Fitting a minibinder to the N-terminal domain of RimO

The surface this binder covers is made of helices and adjoining loops, where hydrophobic side chains lie among arginines and glutamates. It belongs to the MTTase N-terminal domain of ribosomal protein uS12 methylthiotransferase RimO from Crocosphaera subtropica. The 63-residue minibinder meets it with its second and third helices and the loop between them.

Target sequence: PTISVSHLGCEKNRIDSEHMLGILAQQGYSIDANEELADYVIVNTCSFIQEAREESVRTLVELAEANKKIIISGCMAQHFQEQLLEELPEAVALVGTGDYQKIAEVIQRVET

Starting binder sequence: SARERALRIGREAARTESSRELERLFEAAMNIVANEDDENIIMLAILVTIATKRKLKRVRERQ

Predicted structure:
Amino acid sequence: PTISVSHLGCEKNRIDSEHMLGILAQQGYSIDANEELADYVIVNTCSFIQEAREESVRTLVELAEANKKIIISGCMAQHFQEQLLEELPEAVALVGTGDYQKIAEVIQRVET
Amino acid sequence: SARERALRIGREAARTESSRELERLFEAAMNIVANEDDENIIMLAILVTIATKRKLKRVRERQ
Repeated sequence: PTISVSHLGCEKNRIDSEHMLGILAQQGYSIDANEELADYVIVNTCSFIQEAREESVRTLVELAEANKKIIISGCMAQHFQEQLLEELPEAVALVGTGDYQKIAEVIQRVET
Repeated sequence: SARERALRIGREAARTESSRELERLFEAAMNIVANEDDENIIMLAILVTIATKRKLKRVRERQ
């Protein structure tokens, strides 16, 4: 399957996203910058509480309205797991802060 | 308080089927997201914003 990451602003989010993409590439997943072509889109939500909050929320909603399968990573995944899934059923998986190394395991679980 | 405002917005959004009211509620929740400093309040407001926007889309599709 093909994976994209929605890069939402700050340098820290980019570093965390690059770590997850590196892990996925090592496991053989295809990485594509074009979100329209990806089977899963990872949204790193730490930017939601720092910079560009409004833009980040609008982007997440737009992905959900396009019926993309979304993987939520970061702060919202850590704090609002069950509540987030209720409000955003397009979110097929959550990866909390500190669990980025498990991203391949998480995606494998969703695919089974 | 901003926490109480966010919760009230969520309850009002759950009760209304008016697209105009849902638009107002969405912008009010987004305003909390943009202007608050407390991480827990910001995250609550984000959940309310998402839920409100999703309902607004459903209501618009029925029109």

All structures and binding outcomes here come from prediction, and none is measured. Each variant is made from, and compared with, the best design so far, called the template. Mutations are always in the binder.

How does E36W rate as a change to the binder's loop, where Glu36 makes a backbone hydrogen bond with target Arg53? It is predicted to be harmful. Tryptophan lies against target Ser47, Phe48 and Arg53, but the hydrogen bond disappears and binder Met43 leaves target His79 and Phe80. Accommodating the bulky ring may disturb the packing nearby.

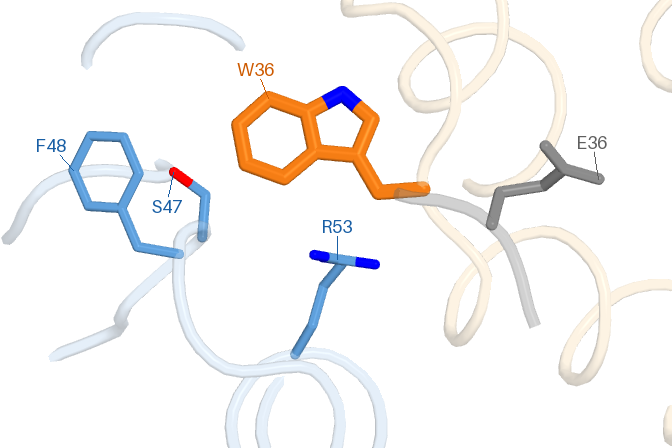
E36W with target Ser47, Phe48 and Arg53, showing the old side chain in gray, the new one in orange and target residues in blue. These views use one predicted model apiece and draw its polar contacts as dashes; the text counts only contacts that most of the models share.

Binder Phe26, in helix 2, rests on target Arg58. Would an F26Y variant lose its grip? No, its predicted grip stays about the same. Tyrosine only grazes Arg58, suggesting that the added hydroxyl has little to offer here.

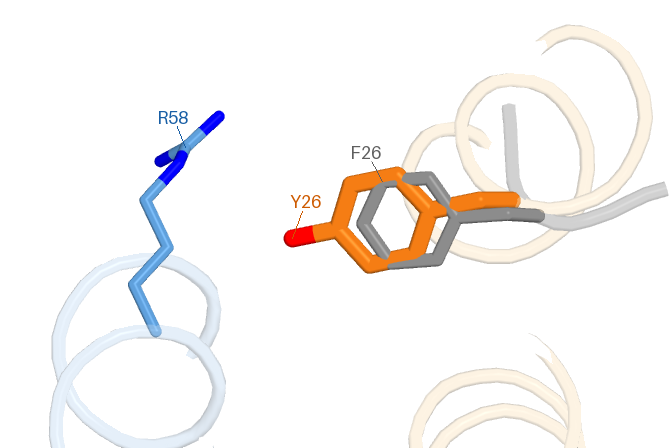
F26Y beside target Arg58.

E36D shortens the loop residue that has the backbone hydrogen bond with target Arg53. Is that enhancing, neutral or detrimental? It is probably detrimental to predicted affinity. The bond survives, but binder Met30 loses target Arg58 and binder Leu47 loses target Leu84. Other contacts form, so the cause is unclear.

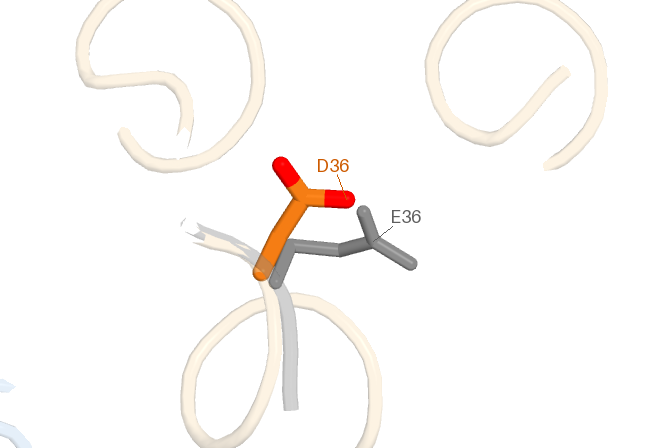
E36D, with no target residue near enough to be drawn.

In helix 3, binder Ile46 sits against target Phe48, Val57 and Met76. How does I46L rate? Neutral, by prediction. Leucine keeps Val57 and exchanges the other two for target Phe80, plausibly an even trade of hydrophobic contacts.

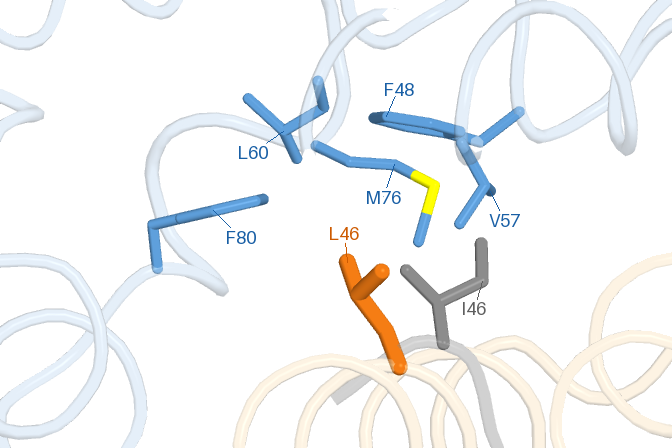
I46L among target Phe48, Val57, Leu60, Met76 and Phe80.

Binder Ala34 and Asn35 only brush target Arg53, next to the backbone bond made by binder Glu36. Would a variant with A34K, N35R and E36D lose its grip? No, its grip is predicted to tighten, and it becomes the template with all three mutations.

Lys34 forms a salt bridge with target Glu54 and backbone hydrogen bonds with target Gln50 and Arg53. Arg35 makes little contact, and Asp36 keeps the loop's bond. The new charge pair is a plausible contributor, but this variant cannot separate the three effects.

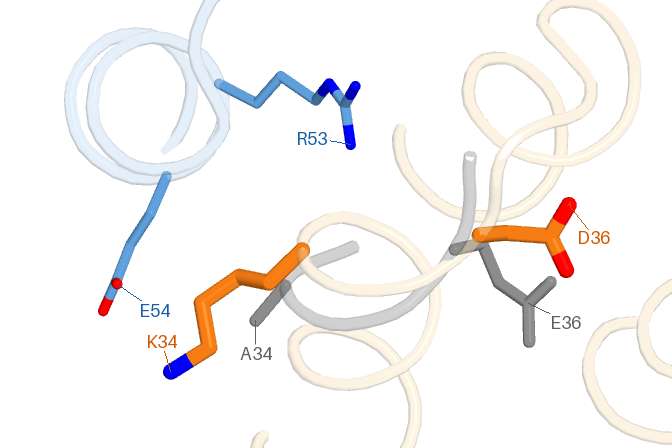
A34K and E36D with target Arg53 and Glu54.

Binder Met43 lies against target Cys75, Met76, His79 and Phe80. Does M43L enhance affinity, reduce it or leave it alone? Predicted affinity hardly moves. Leucine touches target Phe48 and Phe80, so a differently shaped hydrophobic side chain appears to serve as well.

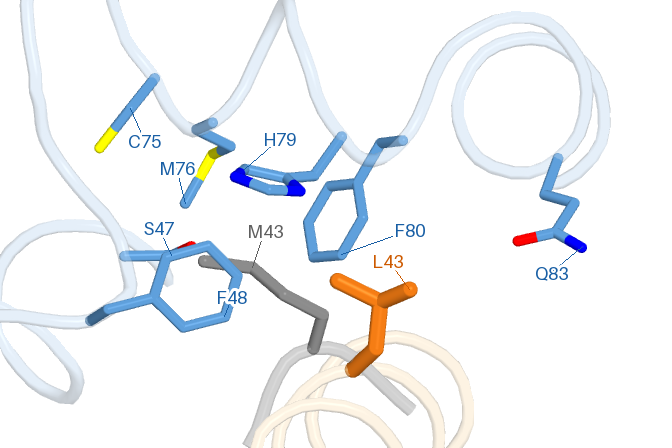
M43L near target Phe48, Cys75, Met76, His79 and Phe80.

How does A51K rate, given that binder Ala51 touches target Glu87? It is computed to be neutral. Lysine also leans on Glu87 but forms no salt bridge. Placing opposite charges near each other does not ensure that they pair.

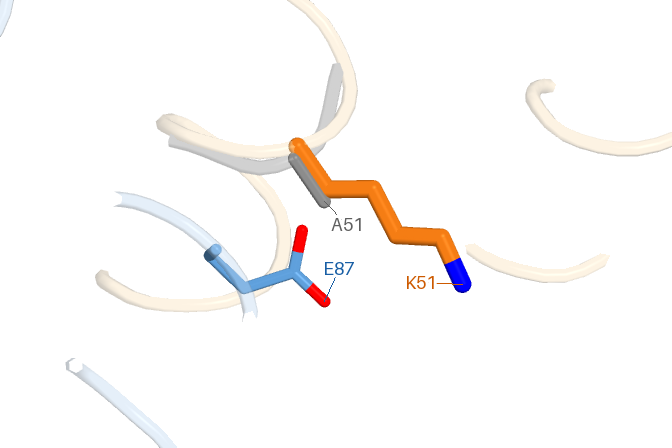
A51K beside target Glu87.

In the template, Phe26 touches target Arg58, Lys34 pairs with target Glu54, and Asp36 bonds with target Arg53. Would F26Y, K34G and D36E together loosen the grip? No, it is expected to stay much the same. The backbone bonds persist and the Glu54 salt bridge goes, while binder Lys53 gains one with target Glu65, which may compensate.

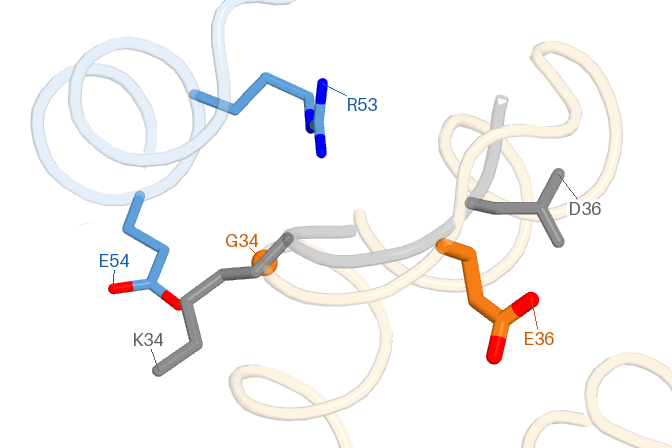
K34G and D36E with target Arg53 and Glu54.

Binder Val33, Thr49 and Lys57 contact target Arg53, Val57 and Glu65, respectively. How should the combination of V33E, T49L and K57R be classified? As detrimental to predicted affinity. Glu33 gains a salt bridge with target Arg53, Leu49 stays on target Val57, and Arg57 shifts to target Val61. However, binder Lys34 loses its bridge to target Glu54, and binder Met30 leaves target Val57. These losses may outweigh the gains, though no single mutation can be blamed.

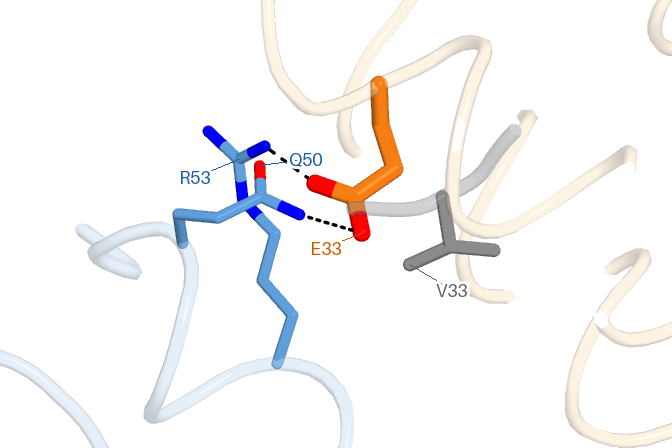
V33E with target Gln50 and Arg53.

How does D36E rate alone, lengthening the residue that has the backbone bond with target Arg53? Neutral, in the prediction. Glutamate keeps that bond. Its probable advantage over aspartate in the starting design does not show here, so the effect may depend on its neighbors.

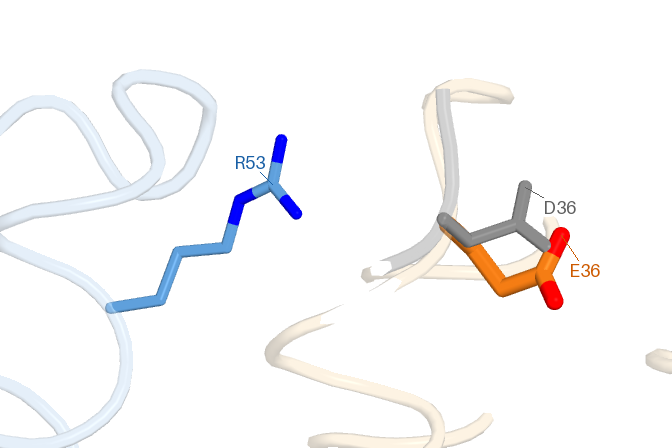
D36E beside target Arg53.

Binder Ile42, in helix 3, presses against target Arg53. Would an I42E variant lose its grip? Yes, its predicted grip loosens greatly. The binder cannot be placed reliably, so there are no new contacts to interpret. Although glutamate might seem a natural partner for arginine, this position likely needs nonpolar packing, and burying a charge is costly.

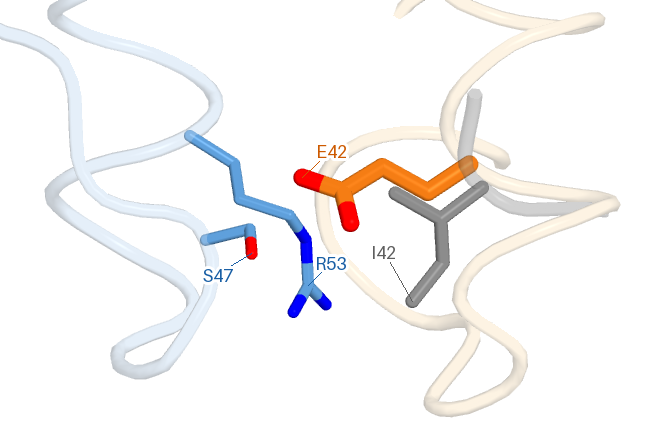
I42E with target Ser47 and Arg53.

D36Q removes the charge from the loop residue bonded to target Arg53. Is it enhancing, neutral or detrimental? The modelled effect is neutral. Glutamine preserves the backbone hydrogen bond, which suggests that this template does not need an acid there.

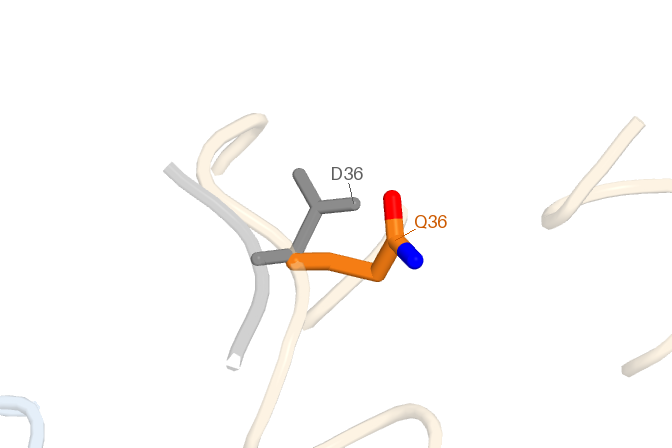
D36Q, with no target residue close enough to show.

Binder Phe26 touches target Arg58, binder Met30 spans target Glu54, Val57 and Arg58, and binder Met43 covers the patch around target Met76 and Phe80. How do F26S, M30H and M43Q rate together? They are predicted to be very harmful, and the model gives no trustworthy arrangement of the complex. Making three hydrophobic positions polar probably removes too much packing, but their separate shares are unknown.

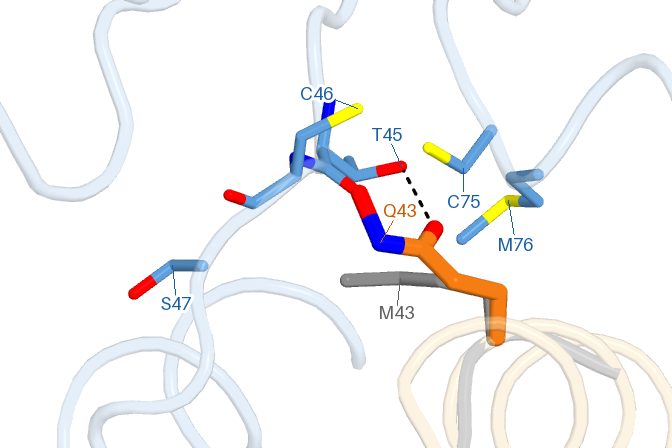
M43Q, with the old binder laid onto the new pose, near target Thr45, Cys46, Ser47, Cys75 and Met76.

Binder Leu47 nestles against target Phe80, Gln83 and Leu84. Would an L47R variant lose its grip? No, its predicted grip tightens greatly, and it becomes the template. Arginine makes a hydrogen bond with target Gln83 and a salt bridge with target Glu87. Its long side chain seems well suited to reaching polar partners at the edge of the hydrophobic patch.

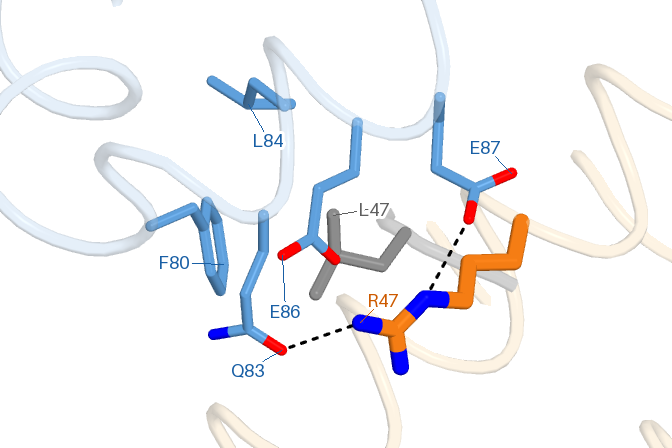
L47R among target Phe80, Gln83, Leu84, Glu86 and Glu87.

Binder Phe26 now only skims target Arg58 and Val61. How should F26Y be classified in this template? As neutral for predicted affinity. Tyrosine makes equally faint contact with both, so the two rings again look interchangeable.

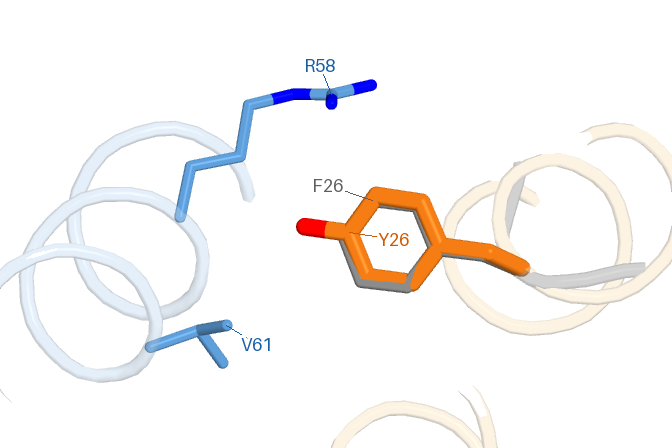
F26Y with target Arg58 and Val61.

Binder Lys34 lies along target Gln50 and Glu51 and pairs with target Glu54. How does K34G rate alone? It is predicted to be slightly harmful. Glycine keeps the backbone bond with target Arg53 but gives up the side-chain contacts, and it generally favors helices less. Since the earlier combination containing K34G is neutral, the lysine's contribution appears modest.

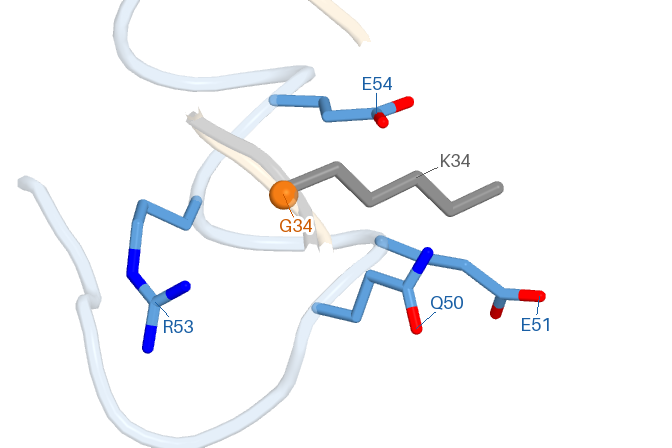
K34G with target Gln50, Glu51, Arg53 and Glu54.

Binder Thr49 is just within reach of target Val57. Would a T49V variant lose its grip? No, its predicted grip tightens slightly, and it becomes the template. Valine lightly touches target Val57 and Val61. Swapping a hydroxyl for a methyl may suit these nonpolar neighbors, though such faint contacts explain little.

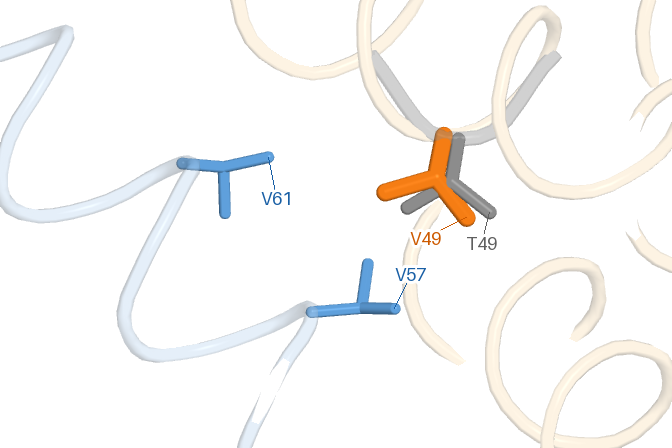
T49V with target Val57 and Val61.

This last template is the best design of the series. It carries A34K, N35R, E36D, L47R and T49V, ranks far above the start in predicted binding, and has a confidently modelled interface.

Final binder sequence: SARERALRIGREAARTESSRELERLFEAAMNIVKRDDDENIIMLAIRVVIATKRKLKRVRERQ

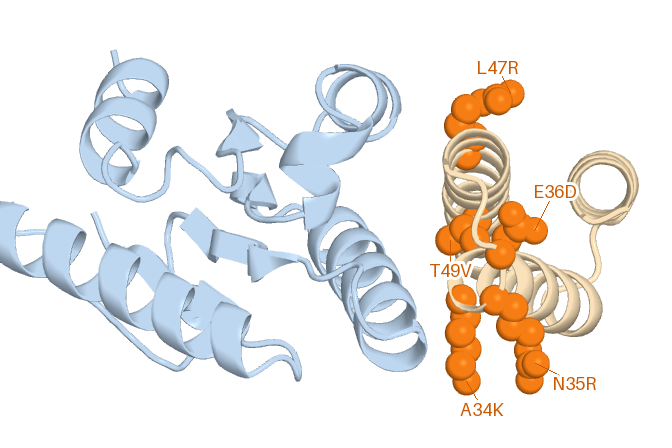
The whole final complex, with the target in pale blue, the binder in pale orange and side chains that differ from the start as orange spheres.

Against this target, the predictions favor a hydrophobic center. Binder Met30, Val33 and Ile46 gather around target Val57, while binder Ile42 and Met43 meet target Phe80. Leucine is tolerated at binder positions 43 and 46, either phenylalanine or tyrosine serves at 26, and valine is slightly preferred to threonine at 49.

Around that center, they favor long, positively charged side chains facing the target's glutamates. Binder Arg47 is the clearest case, although in the final model it rests against target Glu87 without the salt bridge. Binder Lys34 adds a modest benefit at target Glu54. Binder Lys53 and Arg54 pair with target Glu65 and Glu90, though no variant tests them. Backbone hydrogen bonds tie binder positions 33, 34 and 36 to target Arg53, and with Lys34 and Arg35 in the binder, position 36 accepts aspartate, glutamate or glutamine.

The predictions argue against tryptophan at binder position 36, glutamate at 42, polar residues at 26, 30 and 43 together, and the combination of V33E, T49L and K57R. They favor keeping the center nonpolar and placing charge at its edge, where it can reach a partner.